Q: What surface does this nanobody cover on its target, the carrier domain of Gibberella zeae nonribosomal peptide synthetase 4?

Target: TFSNGTESQLHNIWTHVLNLKPEQLGLSQSFLSVGGDSISAMQVMSECKKRGLGLTVSHIISCKSISALARHVKEIE

Starting binder: QVQLVESGGGSVQAGGSLRLSCAASGSISNFISMGWYRQAPGKQRELVAAILSNGNIAYADFVKGRFTISRDNAKNTVYLQMNSLKPEDTAVYYCKARGPTHPGSLDVYNYWGQGTQVTVSS

In silico complex, binder last:
């Protein structure tokens, strides 16, 4: 449904940045738990910005899941 | 293919109300956001309101509580309830959706409706 679009895009971006297959990443896992770090968090933030998705490195690292992270996303131009 | 169909535009007196609708069809499950932009003659197109798939809502400062954006997921429709309309709200109002072209794509596209005229007379 429309209600999942932000989560889907974050999932796509995380798998791209972390070189994961889609089945290796669930929506309930945290960034750090799947191998993320502060450098890759900056890469995720950059990829989000290119796509009009506003997030901070702090949120990427601190949120417990993609679902929780998605709640912080802001639309940017 | 994604299609956005606006309706509900028209002419009203200052202080009146209108409700705009934007029905989306096609592969809409991946939309990141839907919303409304407007363009008055001689001005740049500007954001009015947006609702993200996570439920977050953004309004332009000029809205000042007069407009309310909402959605009906069962009908794949986004609404803009416009109250206390002013002559300066006169513009073509465009529905916009943002999302990838297909599931799994990292590429994001902006989809636009054809626009609906809103005219507010004093």
């Amino acid at each position: 449904t429309f209600s999942n679009g932000t989560e889907s895009q974050l999932h796509n971006i995380w798998t791209h940045v972390l070189n994961l297959k889609p089945e290796q990443l669930g929506l309930s896992q945290s960034f750090l738990s799947v191998g993320g770090d502060s450098i890759s968090a900056m890469q995720v933030m950059s990829e989000c910005k290119k796509r009009g998705l506003g997030l901070t490195v702090s949120h990427i690292i601190s949120c417990k899941s993609i679902s929780a992270l998605a709640r912080h996303v802001k639309e940017i131009e | 293919q994604v299609q956005l169909v606006e309706s509900g535009g028209g002419s009203v007196q200052a202080g009146g109300s209108l409700r705009l609708s934007c029905a989306a069809s096609g592969s809409i499950s991946n939309f990141i956001s839907m919303g409304w932009y407007r363009q008055a003659p001689g001005k740049q197109r500007e954001l009015v309101a947006a609702i993200l798939s996570n439920g977050n809502i953004a309004y332009a400062d000029f809205v000042k509580g007069r407009f309310t954006i909402s959605r009906d997921n069962a009908k794949n429709t986004v609404y803009l309830q416009m109250n206390s309309l002013k002559p300066e709200d006169t513009a073509v109002y465009y529905c916009k959706a943002r999302g990838p072209t297909h599931p799994g794509s990292l590429d994001v596209y902006n989809y636009w409706g054809q626009g609906t005229q809103v005219t507010v007379s004093s």

A: It covers a helical face and neighboring loops. Every structure and outcome here is a prediction from modeled complexes, not a measurement. Numbering is sequential along each chain, not by antibody convention.

Q: Binder S29 grazes the target's N-terminus, and V108 rests on target R51. Assess whether S29L with V108D damages binding.

A: It doesn't; predicted binding is stable. L29 makes a backbone hydrogen bond with target G5, and D108 trades R51 for a hydrogen bond to Q9. Gains may offset losses, and the start remains the baseline.

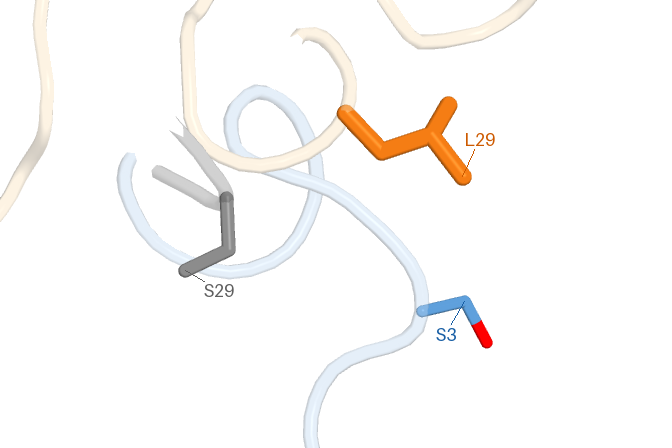
S29L near target S3, with the old side chain gray, the new orange and the target blue. These views use one predicted model apiece and draw its polar contacts as dashes; the text follows the consensus of the predictions, so the two can differ.

Q: Binder F31 contacts target F2, S105 brushes Q9 and N12, and L106 nestles among N12, I13, H16 and R51. Does binding survive S29G, F31G, S105Y and L106R intact?

A: No, it is predicted to weaken greatly, with no reliable placement. Losing two hydrophobic side chains may explain it.

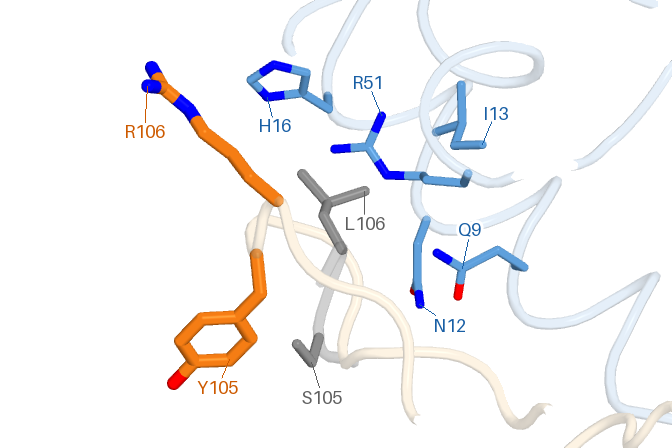
L106R and S105Y near target N12, I13, H16 and R51.

Q: Binder A50 grazes target E75, while K96 has no stable partner. How do F31L, A50N, K96H and L106S look for binding?

A: Poor; predicted binding deteriorates sharply, and no convincing complex emerges. Serine may be too small and polar to replace L106.

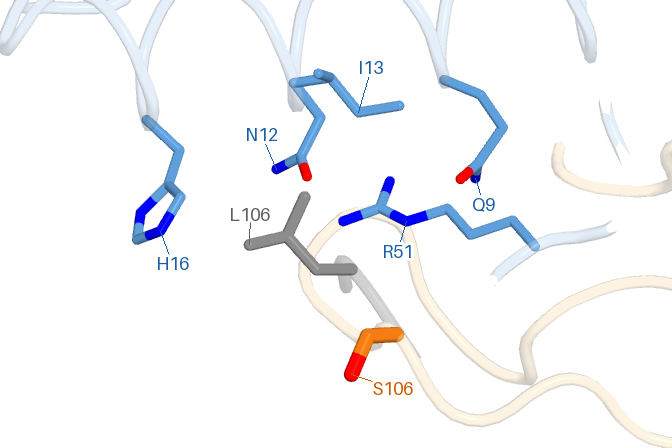
L106S near target I13, H16 and R51.

Q: Binder N54 hydrogen-bonds to the target backbone at A70 and V73; I28 has no lasting contact. Does the I28L, N54D candidate lose or gain affinity?

A: It loses much predicted affinity, and its placement is uncertain. Aspartate lacks asparagine's hydrogen-bond donor, a plausible cause, though I28L could contribute.

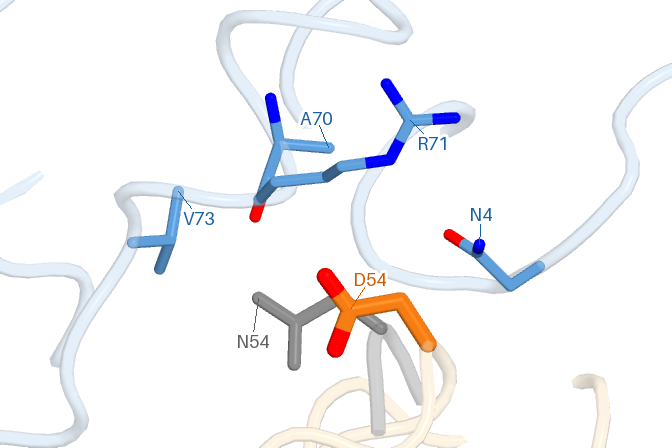
N54D near target A70, R71 and V73.

Q: Neither A58 nor N110 steadily touches the target. Would the A58K, N110D candidate outcompete the baseline?

A: Yes, plausibly; predicted binding is far better, making this the baseline. K58 lies against target E75, D110 stays unengaged, and S53 gains a hydrogen bond to target G5, although R98 loses its E75 salt bridge. Lysine may suit this acidic patch, but neither mutation is tested alone.

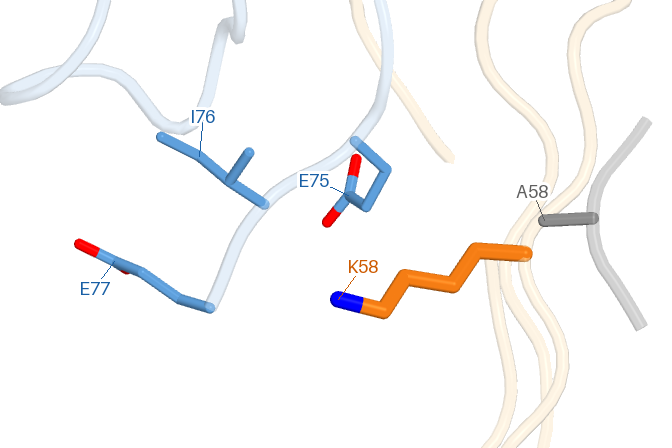
A58K near target E75, I76 and E77.

Q: Binder L52 packs against target V73, K74 and E75, while F31 now just brushes G5. Do F31L and L52A hurt binding?

A: Yes, they hurt predicted binding. L31 reaches target F2, but A52 loses leucine's packing, probably because it is too short.

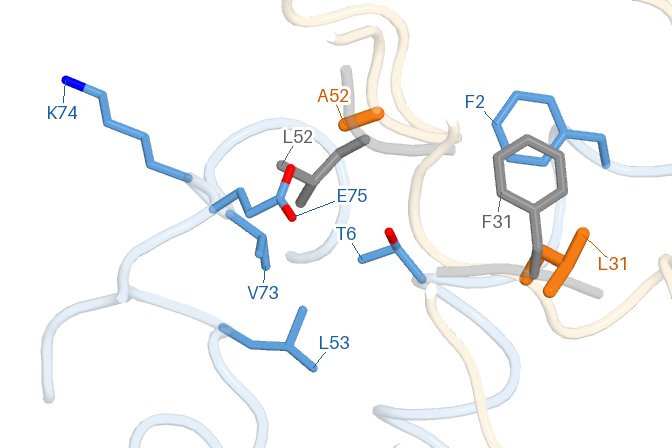
L52A and F31L near target F2, V73, K74 and E75.

Q: Binder S33 and K58 contact target E75, and S53 hydrogen-bonds to G5 and T6. Assess whether F31Y, S33V, S53K and K58S damage binding.

A: They do; predicted binding suffers badly, leaving no trustworthy pose. Removing both serines' hydrogen-bonding hydroxyls may contribute.

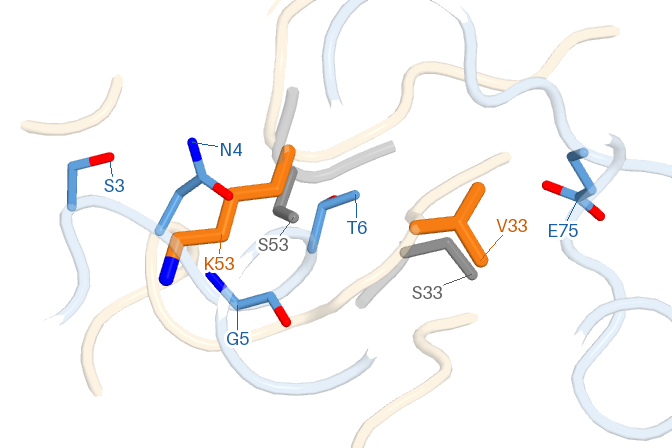
S53K and S33V near target G5, T6 and E75.

Q: Binder L106 also holds target Q9 and R51 through its backbone; H102 and D107 lack steady partners. Does binding survive F31L, H102Y, L106I and D107E intact?

A: Yes, and it is predicted to improve, so all four enter the baseline. I106 keeps leucine's contacts, L31 grazes target G5, and Y102 stays free. E107 forms a salt bridge with target R51, so glutamate's longer reach may help, though its effect isn't isolated.

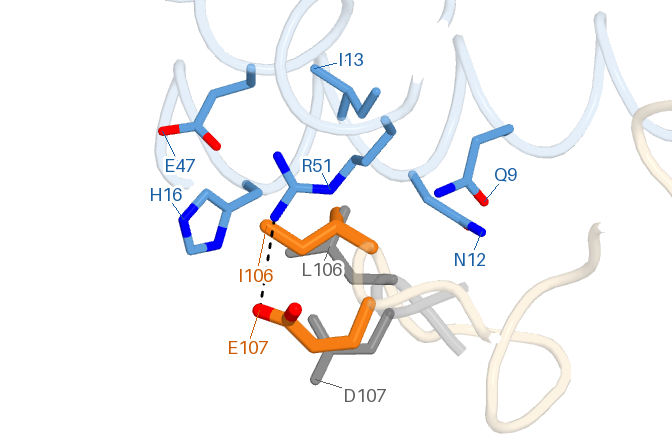
L106I and D107E near target I13, H16 and R51.

Q: Binder G104 skims target N12, close to I106's site. How do N54T, G104N, I106K and E107S look for binding?

A: Poor; modeled binding deteriorates greatly. N104 hydrogen-bonds to target N12, but T54 loses asparagine's backbone bonds, K106 retains only target H16, and the salt bridge disappears. Those losses probably outweigh the gain.

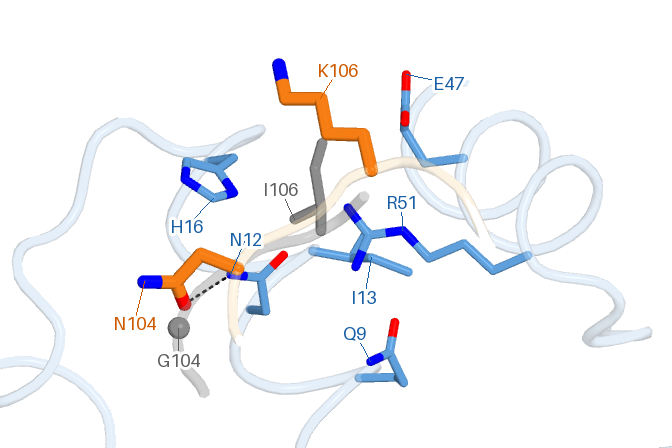
I106K and G104N near target N12, H16 and R51.

Q: Binder N30 brushes target G5 and S8, and E107 pairs with R51. Does the N30S, I106L, E107R, D110N candidate lose or gain affinity?

A: It loses predicted affinity. L106 preserves the contacts and R98 regains target E75, but R107 has no steady partner. Target R51 may repel it.

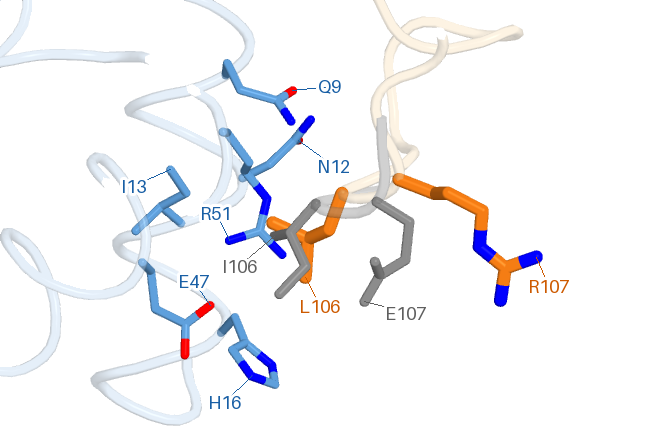
I106L and E107R near target H16, E47 and R51.

Q: With N54 holding the target backbone and I106 against its helices, would the L31F, N54S, G104Y, I106F candidate outcompete the baseline?

A: No, it is expected to lose heavily. Y104 contacts target F2 and N12, and F106 still packs. However, the bonds to target A70, V73 and Q9 vanish along with the R51 salt bridge, which likely costs more.

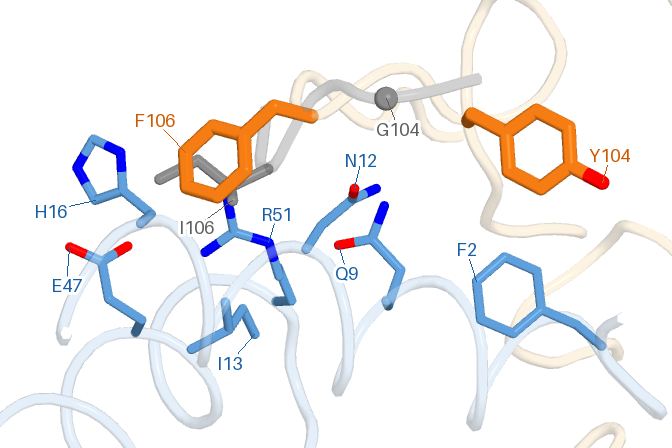
I106F and G104Y near target F2, N12, H16 and R51.

Q: Starting from those same N54 and I106 contacts, do N54M and I106F hurt binding?

A: Yes, predicted binding falls steeply. M54 touches target E7 and A70 without asparagine's hydrogen bonds, and F106 again loses the bond to target Q9. Packing seemingly cannot replace them.

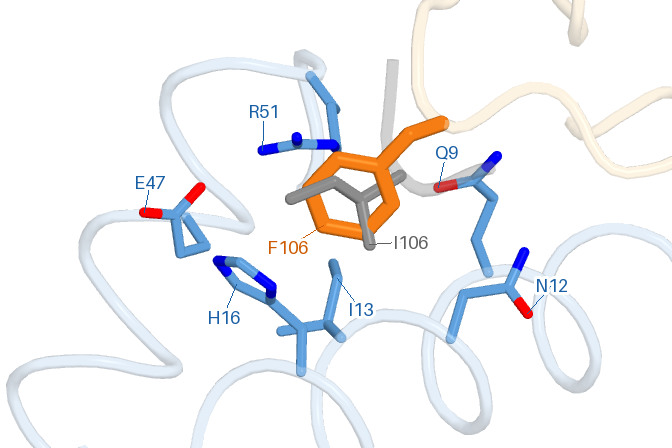
I106F near target Q9, I13, H16 and R51.

Q: Binder S53 sits against target N4, G5 and T6, and R98 hydrogen-bonds to R51's backbone. Assess whether S53R and R98G damage binding.

A: They do; predicted binding suffers severely, with no dependable pose. Arginine may crowd serine's site, while glycine removes R98's reach.

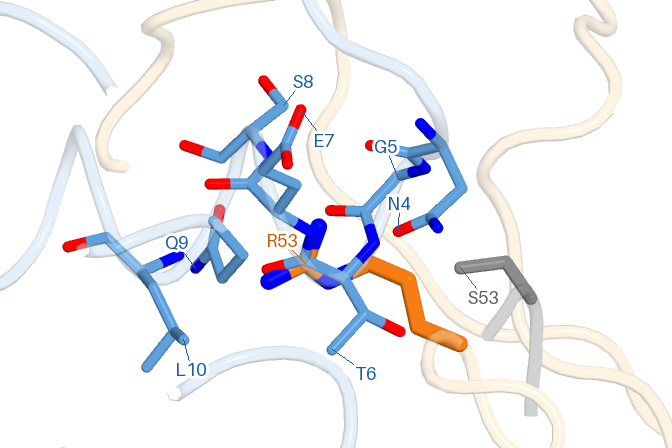
S53R near target N4, G5 and T6.

Q: Binder N56 hydrogen-bonds to the target backbone at R71 and V73. Does binding survive S53I and N56V intact?

A: No, modeled binding weakens drastically, and the arrangement is uncertain. Neither new side chain can hydrogen-bond, a likely cause.

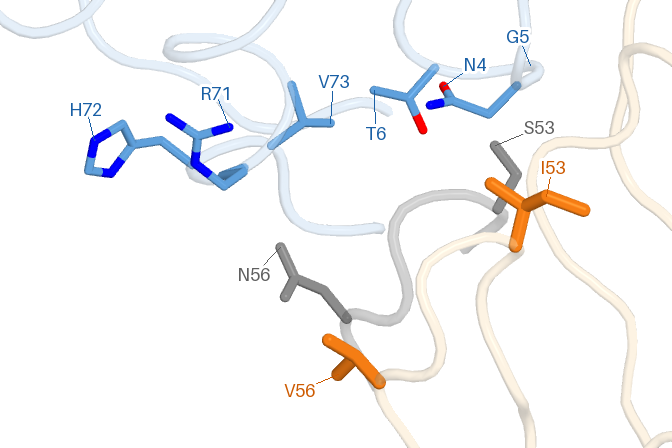
S53I and N56V near target G5, T6, R71 and V73.

Q: Binder R98, E107 and V108 all engage target R51. How do S53E, R98Q, E107Y and V108Q look for binding?

A: Very poor in the prediction. The binder shifts, and none of the new residues holds a steady contact, perhaps because separate anchors are disrupted together.

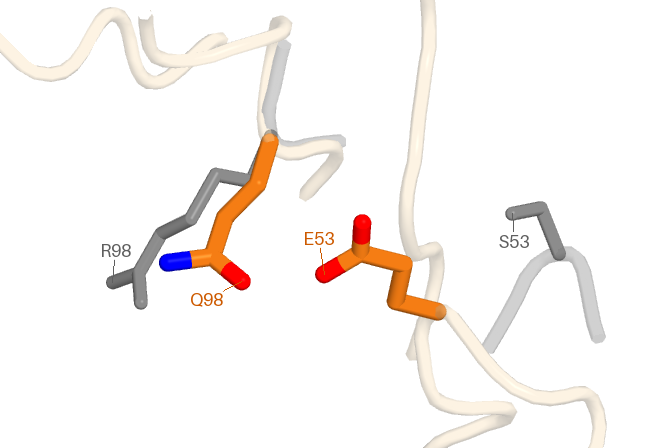
S53E and R98Q, with no target residue close enough to draw.

Q: Binder L52 lies on target V73 through E75, P100 grazes Q9, and S105's backbone bonds to N12. Does the L52I, P100G, S105R, I106L candidate lose or gain affinity?

A: It loses a great deal of predicted affinity. I52 and R105 keep their contacts, but the bond to target Q9 and the R51 salt bridge go. Leucine at 106 makes that bond in earlier designs, so an altered CDR3 loop, perhaps loosened by glycine, is a likelier cause.

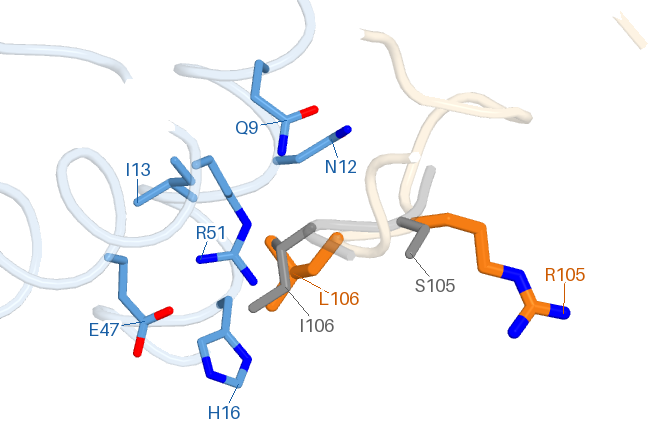
I106L and S105R near target Q9, N12 and R51.

Q: Binder I32 rests on target Q9, while N56, R98 and S105 supply hydrogen bonds. Would the I32L, N56A, R98Y, S105D candidate outcompete the baseline?

A: No, it is predicted to lose by a wide margin. Removing the N56 and R98 bonds may matter, but no reliable pose shows the cause.

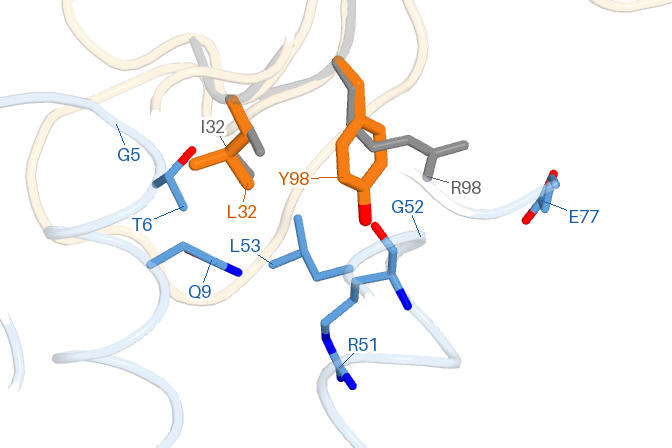
R98Y and I32L near target Q9, R51 and L53.

Q: Which design is best overall?

A: The one carrying F31L, A58K, H102Y, L106I, D107E and N110D, predicted to bind far better than the start: QVQLVESGGGSVQAGGSLRLSCAASGSISNLISMGWYRQAPGKQRELVAAILSNGNIKYADFVKGRFTISRDNAKNTVYLQMNSLKPEDTAVYYCKARGPTYPGSIEVYDYWGQGTQVTVSS

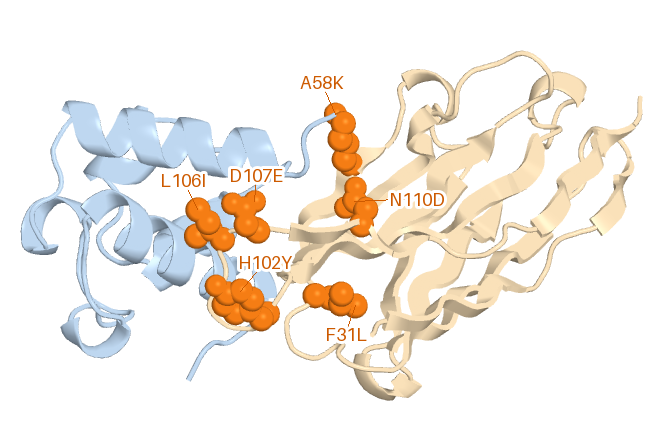
The final complex, with the target pale blue, the binder pale orange and mutated side chains as orange spheres.

Q: What does this target want from a binder?

A: The predictions favor compact polar side chains in CDR2 that hydrogen-bond to the target backbone: S53 at target G5 and T6, and N54 and N56 at target A70, R71 and V73. Beside them, they favor hydrophobic L52 across target V73 through E75, and positive K58 near E75.

In CDR3, they favor isoleucine or leucine at 106 against target N12, I13, H16 and R51, with R98, acidic E107 and nonpolar V108 gathered around target R51.

They disfavor enlarging S53, replacing N54, N56 or R98, shrinking L52, putting polar, charged or aromatic residues at 106, and making 107 positive. Every candidate combines mutations, so each of these single-position preferences remains an inference.